# Mutating a minibinder against a receiver domain

The binder covers a patch of helices and neighbouring loops, where oily and aromatic side chains mix with charged ones. The patch belongs to a response regulator receiver domain-containing protein from Sphingobacteriaceae.

Target: MKKLIYVLEDDEDIRDILSIFFSDFDLEVKTFEDIKGFKEVMEISIPDLYILDINLPDGSGLDLADCIAAKDSTKNIPILLMSAHMNTQDISDSKFIKGFIQKPFDLYFMKEKVMELLAAS

Starting 93-residue minibinder: MRRLSMEVFFADERASRRARRAVEEIAERDEEYADIDVVWERGDSPRAVTFEIPSDSDSEESKRQILSLIYRVMQEHRDTTNFVIDKIKFRDE

Here is the predicted structure of the unmutated complex.
């Protein structure tokens, strides 16, 4: 059974790239352009990994990660954050966030990190 | 014949030059990637590598082929060069 990844990213080209890239590794990818669309399915469909951009047009991926961690249905699902302006002090104390990717990103590093997190879950 | 064009911007000119050379070397030895052309036009950004491929009917498959080649370049050069992608632009003719 394929692992399912949710990707929340407002840039259409990045969403397209990540969807196509990970499908080549036998992963199912569902993408969302904003928090509103993500929340419409958040409690209905549970992925094996969340990939969240921190800066979104309708809010913060960090706040969304807190929401995910607060719910019994999703609190154990790993979260990987992406940011163009990562500040380690802002996110270094979170136990539910399992990894960070600085943008611009290295596809090899991202694939290795994603596969690591999916194997641990 | 339709052609997909994908412009990949790397962190700096050195990275883009090394990526271009690495892609060409792989394409010469691996028939799987033989349909992918690396092109340069006057006025192109020195940080960019532009890929072109025939795109008969399925632009997603064409994008997948190019991304696979880029990933392989990153994998093979992991210890010597960090190929960090700044942005990507797609064009479909």
């Amino acid at each position: 059974m394929k692992k399912l990844i949710y990707v929340l990213e407002d840039d259409e080209d990045i969403r397209d790239i990540l969807s196509i890239f990970f499908s080549d590794f036998d992963l199912e990818v569902k993408t969302f352009e904003d928090i509103k669309g993500f929340k419409e399915v958040m409690e209905i469909s549970i992925p094996d990994l969340y990939i969240l951009d921190i800066n979104l047009p309708d809010g913060s991926g960090l706040d969304l990660a807190d929401c995910i961690a607060a719910k019994d249905s999703t609190k154990n699902i790993p979260i990987l954050l992406m940011s163009a302006h990562m500040n380690t002090q802002d996110i270094s104390d979170s136990k539910f966030i399992k990894g960070f990717i600085q943008k611009p990103f290295d596809l090899y590093f991202m694939k290795e990190k994603v596969m690591e997190l999916l194997a641990a879950s | 014949m339709r052609r997909l064009s994908m412009e990949v911007f790397f962190a700096d000119e050195r990275a883009s030059r090394r990526a271009r050379r690495a892609v060409e070397e792989i394409a010469e030895r691996d028939e799987e990637y033989a349909d992918i052309d690396v092109v340069w036009e006057r006025g192109d950004s020195p940080r960019a590598v532009t890929f072109e491929i025939p795109s008969d009917s399925d632009s997603e498959e064409s994008k997948r082929q190019i991304l696979s080649l880029i990933y392989r370049v990153m994998q093979e050069h992991r210890d010597t060069t960090n190929f960090v992608i700044d942005k990507i632009k797609f064009r479909d003719e």

Every structure and binding change here is computed, and none is confirmed by measurement. Each candidate carries mutations in the binder and is compared with the parent, the best design so far.

## 1. Positions 64, 68 and 90

Problem: With isoleucine in place of Arg64, aspartate in place of Ser68 and threonine in place of Phe90, does predicted binding go up, down or stay flat?

Solution: Far down. No reliable pose emerges. In the parent, Arg64 on helix 2 lies against target Ile20 and Asp24, and Phe90 on strand 3 meets target Ile17. Ser68 grazes Asp24, so an aspartate there may be repelled, though no mutation is isolated.

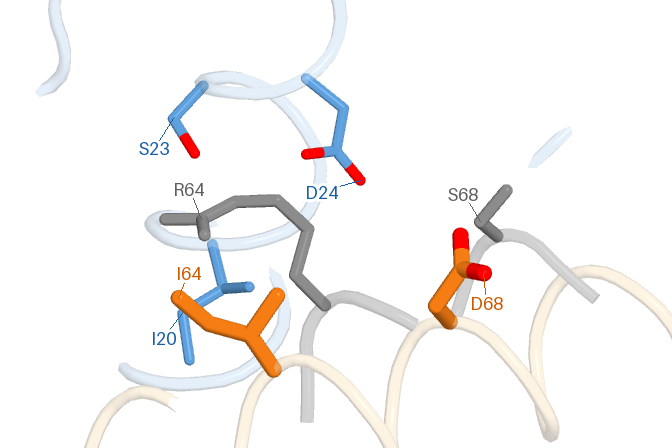
Isoleucine in place of Arg64 and aspartate in place of Ser68 near target Ile20, Ser23 and Asp24, with old side chains gray, new ones orange and target residues blue. Only one of the repeated predictions is pictured each time, with dashes for its possible hydrogen bonds; only those that persist from model to model count as bonds in the text.

## 2. Position 54

Problem: Is valine in place of Pro54 worth synthesizing for tighter binding?

Solution: Probably not; predicted binding looks unchanged. Neither side chain makes lasting contact with the target from this loop.

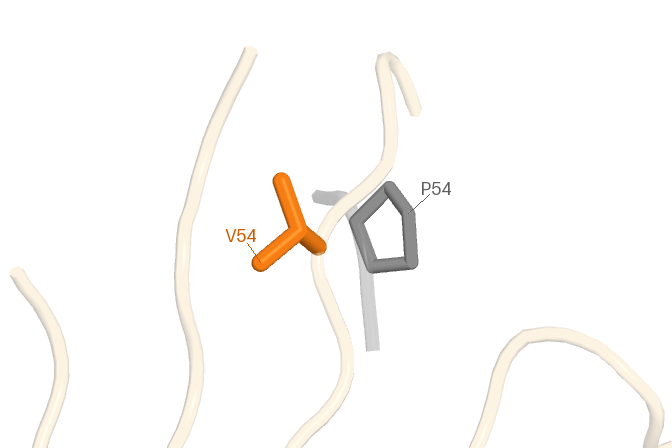
Valine in place of Pro54, with no target residue close enough to draw.

## 3. Positions 64 and 78

Problem: What are threonine in place of Arg64 and methionine in place of Arg78 likely to do to binding?

Solution: Likely diminish it greatly. The placement becomes uncertain. The parent's loop residue Arg78 forms a salt bridge with target Asp106 and rests on Tyr108. Removing both arginines beside target aspartates plausibly costs electrostatic attraction.

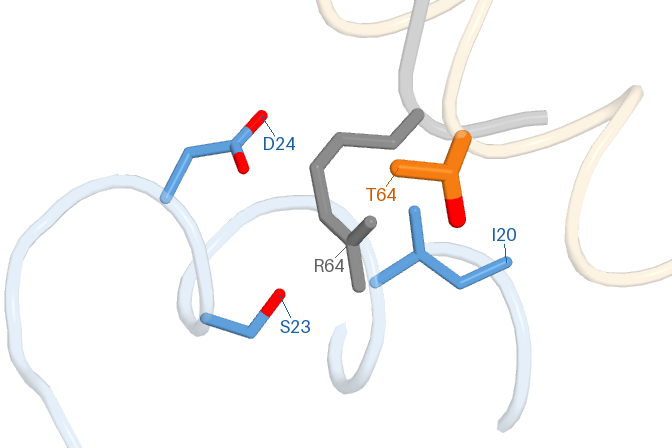
Threonine in place of Arg64 near target Ile20, Ser23 and Asp24.

## 4. Positions 74 and 86

Problem: True or false: arginine in place of Met74 and phenylalanine in place of Asp86 would boost affinity.

Solution: False; predicted affinity goes down. The complex has no dependable pose. Met74 on helix 2 touches target Leu107, an oily partner that may suit a charge poorly. Asp86 on strand 3 meets target Pro104, where a ring may be too bulky.

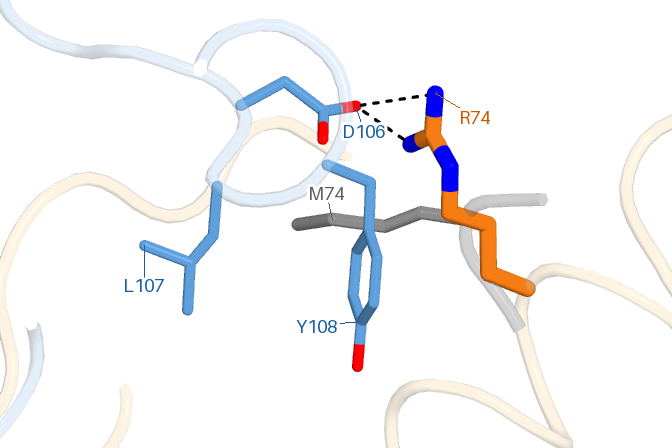
Arginine in place of Met74 near target Asp106, Leu107 and Tyr108.

## 5. Positions 71, 84 and 85

Problem: Methionine in place of Tyr71, phenylalanine in place of Val84 and valine in place of Ile85: keep or toss?

Solution: Toss; predicted binding worsens. Tyr71 on helix 2 spans target Phe21, Phe25, Leu107, Tyr108 and Lys111, whereas methionine reaches only Phe21. In the binder's loop, Phe84 only grazes target Pro104 and Phe105, and Val85 keeps the backbone hydrogen bond to Phe105 but loses Leu107. The lost packing seems to outweigh gains elsewhere, including a salt bridge from Arg78 to target Glu112.

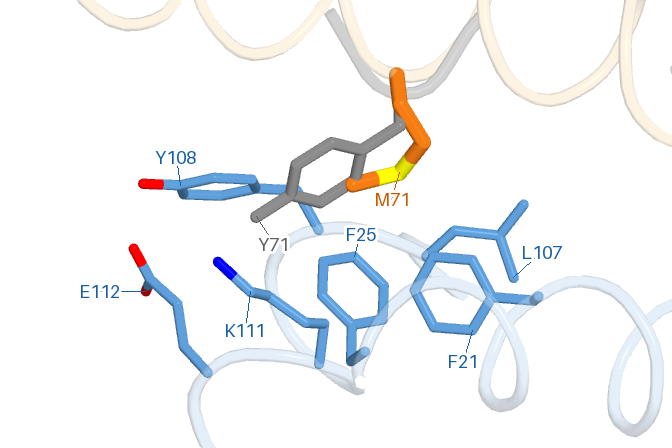
Methionine in place of Tyr71 near target Phe21, Phe25, Leu107, Tyr108, Lys111 and Glu112.

## 6. Positions 60, 78 and 88

Problem: With valine in place of Glu60, proline in place of Arg78 and alanine in place of Ile88, is predicted binding up, down or flat?

Solution: Down. No trustworthy pose remains. The parent's Glu60 on helix 2 brushes target Ile20, and Ile88 on strand 3 presses on target Ile17. Proline cannot reproduce Arg78's salt bridge, but any of the three could contribute.

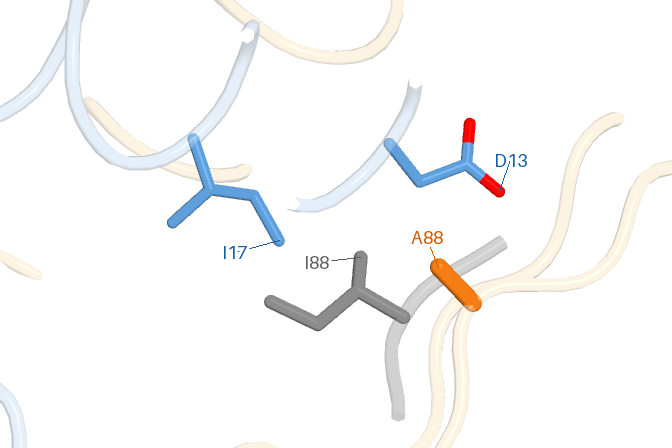
Alanine in place of Ile88 near target Asp13 and Ile17.

## 7. Positions 8, 67 and 88

Problem: Is a candidate with isoleucine in place of both Val8 and Leu67, and alanine in place of Ile88, worth making?

Solution: Yes, likely worth it; predicted binding improves, and this becomes the parent. On helix 2, Ile67 keeps target Ile17 and Ile20 and adds Phe21. Ala88 only skims target Asp13 and Ile17, while the binder's strand 1 now reaches Ile17 through Met6 and, lightly, Ile8. The mutations may together fit this hydrophobic surface better.

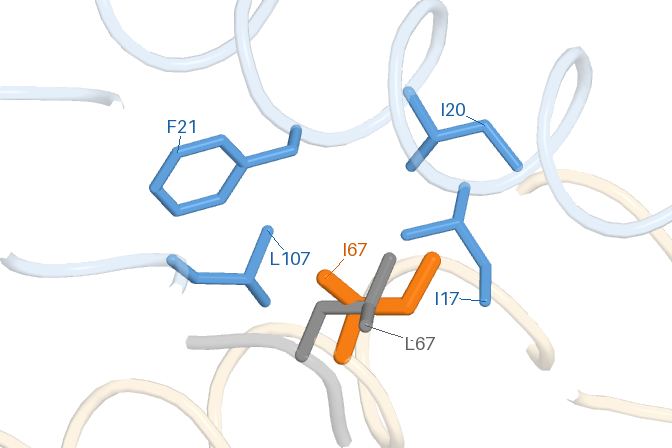
Isoleucine in place of Leu67 near target Ile17, Ile20, Phe21 and Leu107.

## 8. Positions 60 and 89

Problem: What are valine in place of Glu60 and arginine in place of Lys89 likely to do to binding?

Solution: Likely enhance it, so both carry forward. Contacts do not explain this: position 60 still brushes target Ile20, and position 89 on strand 3 still grazes target Asp13. Shedding a negative charge may help against an acidic surface.

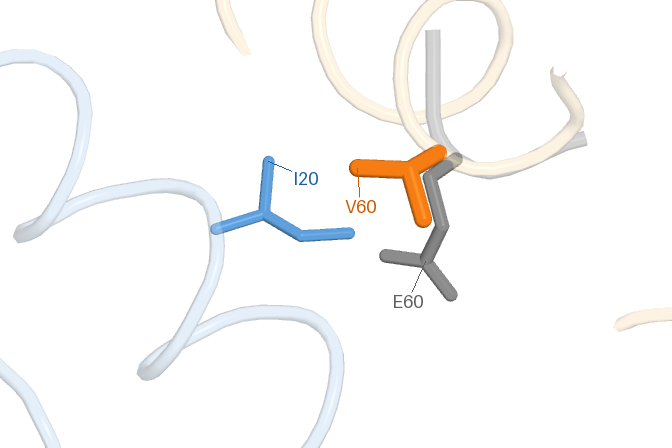
Valine in place of Glu60 near target Ile20.

## 9. Positions 52, 83 and 84

Problem: True or false: threonine in place of Glu52, lysine in place of Phe83 and glycine in place of Val84 would raise affinity.

Solution: False; predicted affinity stays about level, and the parent stands. Position 52 on strand 2 has no lasting target contact. Position 83 shifts its light touch from target Phe105 and Asp106 to Pro104, and glycine loosens Val84's packing on all three. Arg78 regains a salt bridge to Asp106 that the parent lacks. Opposing effects may cancel.

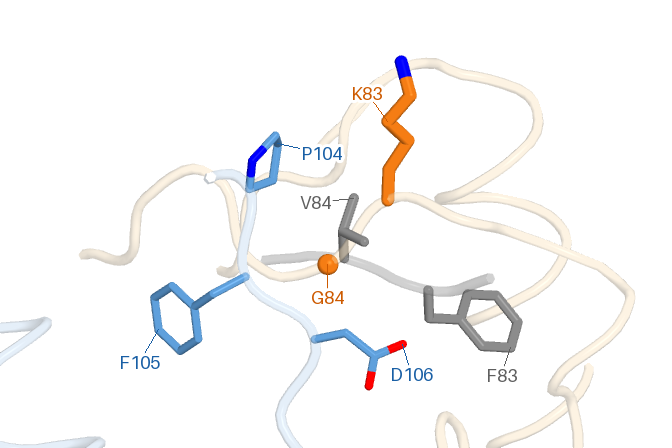
Glycine in place of Val84 and lysine in place of Phe83 near target Pro104, Phe105 and Asp106.

## 10. Position 78

Problem: Proline in place of Arg78, alone: keep or toss?

Solution: Toss; predicted binding worsens. Arginine's long chain lies against target Tyr108, while proline has no steady partner. This parent lacks the salt bridge, so lost packing, lost charge or a constrained loop are likelier causes.

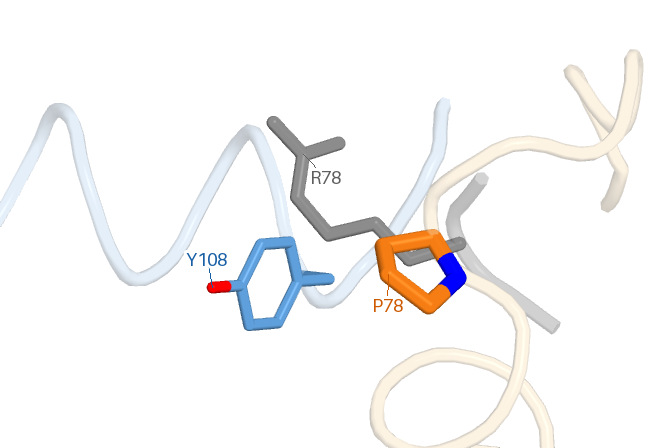
Proline in place of Arg78 near target Tyr108.

## 11. Positions 71 and 86

Problem: With glutamate in place of both Tyr71 and Asp86, is predicted binding up, down or flat?

Solution: Far down. The binder cannot be placed reliably. Position 86, beside target Pro104, lengthens only slightly. The likelier cause is swapping Tyr71's ring for a charge among target Phe21, Phe25, Leu107 and Tyr108, though neither mutation is tested alone.

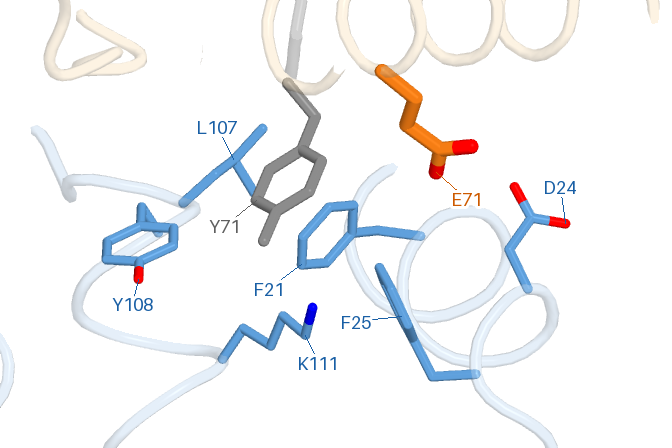
Glutamate in place of Tyr71 near target Phe21, Asp24, Phe25, Leu107, Tyr108 and Lys111.

## 12. Positions 78 and 84

Problem: Is phenylalanine in place of Arg78, with glutamate in place of Val84, worth synthesizing?

Solution: No, it probably binds far worse. No convincing pose appears. The arginine that rests on target Tyr108 is gone, and glutamate brings negative charge to a position that touches target Asp106, where repulsion is plausible.

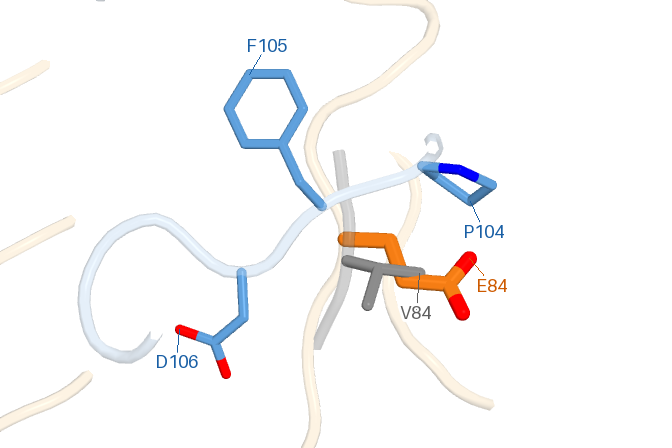
Glutamate in place of Val84 near target Pro104, Phe105 and Asp106.

## 13. Position 84

Problem: What is glycine in place of Val84 likely to do on its own?

Solution: Likely enhance binding, making this the parent. Glycine only skims target Pro104 and Phe105, yet binder Phe83 gains a backbone hydrogen bond to target Asp106, Ala11 reaches target Pro104, and Tyr71 regains target Lys111. Removing the side chain may let the loop settle. In candidate 9, the accompanying mutations apparently mask this benefit.

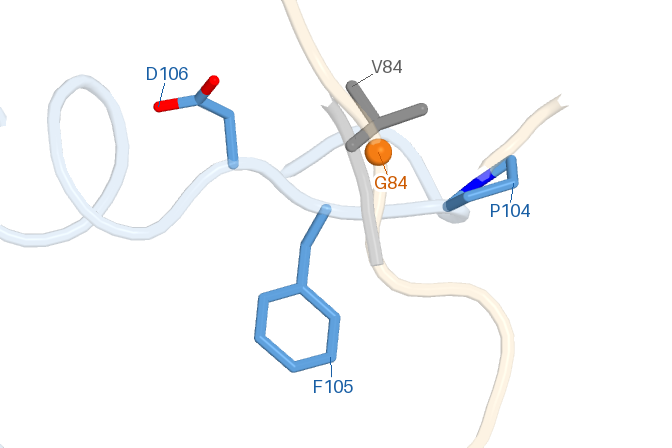
Glycine in place of Val84 near target Pro104, Phe105 and Asp106.

## 14. Positions 16 and 59

Problem: True or false: glycine in place of Ser16 and valine in place of Ser59 would boost affinity.

Solution: True, predicted affinity goes up, and both carry forward. Contacts offer no explanation. These positions, on helices 1 and 2, have no steady target partner. The binder even loses Phe83's hydrogen bond and the contacts of Val60 with target Ile20 and Phe90 with target Asp13.

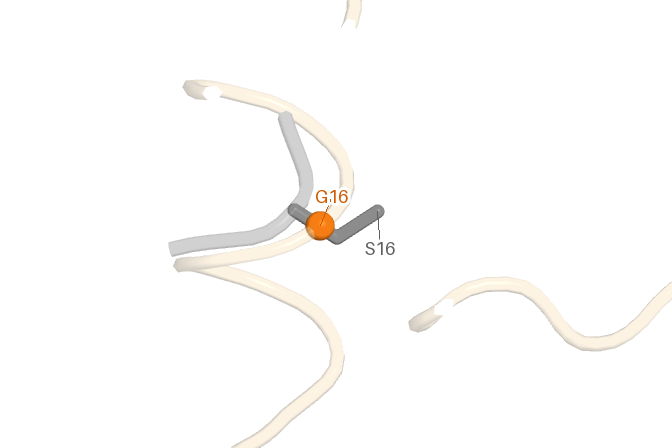
Glycine in place of Ser16, with no target residue close enough to draw.

## 15. Position 6

Problem: Glutamine in place of Met6: keep or toss?

Solution: Either; predicted binding hardly changes, so the parent stays. Polar glutamine gives up methionine's contact with target Ile17, which therefore seems dispensable, perhaps because binder Ile67 also covers that residue.

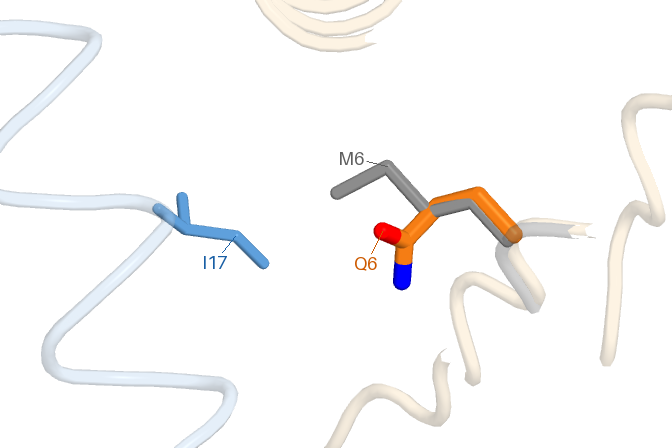
Glutamine in place of Met6 near target Ile17.

## 16. Position 52

Problem: With only threonine in place of Glu52, is predicted binding up, down or flat?

Solution: Flat, so the parent stays. Neither residue engages the target. This hints that Lys83 is what offsets glycine in candidate 9, although the parents differ.

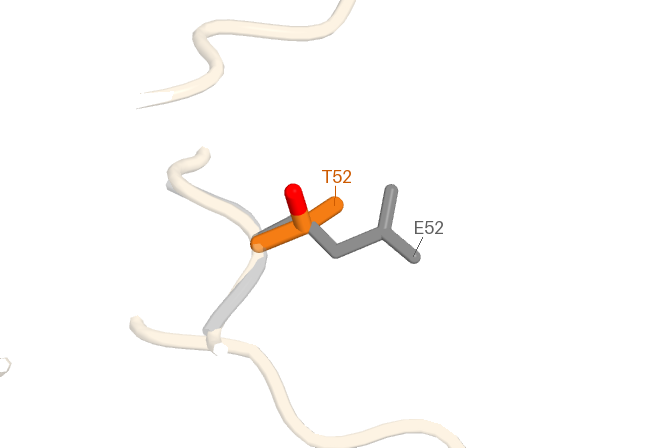
Threonine in place of Glu52, with no target residue close enough to draw.

## 17. Positions 11, 86 and 89

Problem: Is a candidate with tyrosine in place of Ala11, asparagine in place of Asp86 and histidine in place of Arg89 worth making?

Solution: No, it probably binds far worse. Loop position 11 loses target Pro104, while Asn86 keeps it and His89 still grazes target Asp13. Binder Met6 and Tyr71 lose target Ile17 and Lys111 respectively, though Phe9, Arg78 and Phe90 gain contacts. Tyrosine's bulk may shift the fit, but the contacts hardly explain so large a drop.

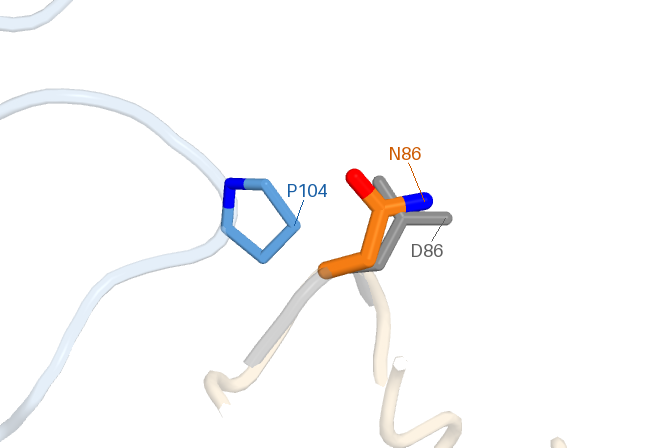
Asparagine in place of Asp86 near target Pro104.

## What the target wants

The best design is candidate 14, with a confidently modelled interface and far better predicted binding than the start. It carries Ile8, Gly16, Val59, Val60, Ile67, Gly84, Ala88 and Arg89.

Final sequence: MRRLSMEIFFADERAGRRARRAVEEIAERDEEYADIDVVWERGDSPRAVTFEIPSDSDVVESKRQIISLIYRVMQEHRDTTNFGIDKARFRDE

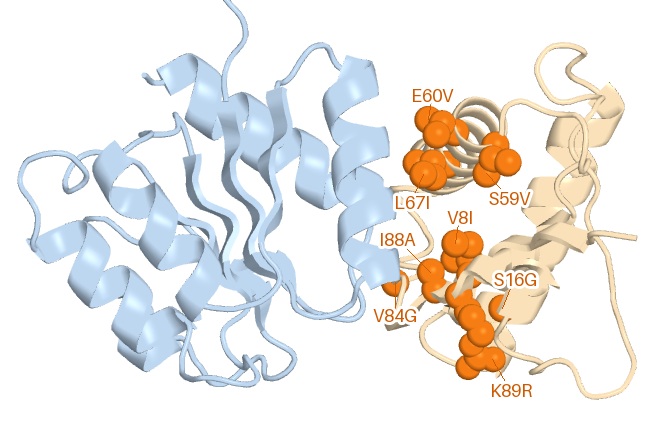
The final complex, with the target pale blue, the binder pale orange and side chains that differ from the start as orange spheres.

The predictions favor a hydrophobic centre on the binder's helix 2: Ile67 against target Ile17, Ile20 and Phe21, a broad ring at Tyr71 across target Phe21, Phe25, Leu107 and Tyr108, and Met74 on target Leu107. Around it, they favor long, positive side chains. Lys63 and Arg64 pair with target Asp16 and Asp24, and Arg78 joins Gln75 against target Tyr108.

Along the target's Pro104 to Asp106 loop, the models favor glycine at binder position 84 and retain Ile85 with its backbone hydrogen bond to target Phe105, while Ala11 and Asp86 meet target Pro104.

The predictions disfavor proline at position 78. Less certainly, because these mutations come in groups, they argue against replacing Arg64 or Tyr71, putting charge in the oily centre, placing acids near target aspartates, and adding bulk beside target Pro104.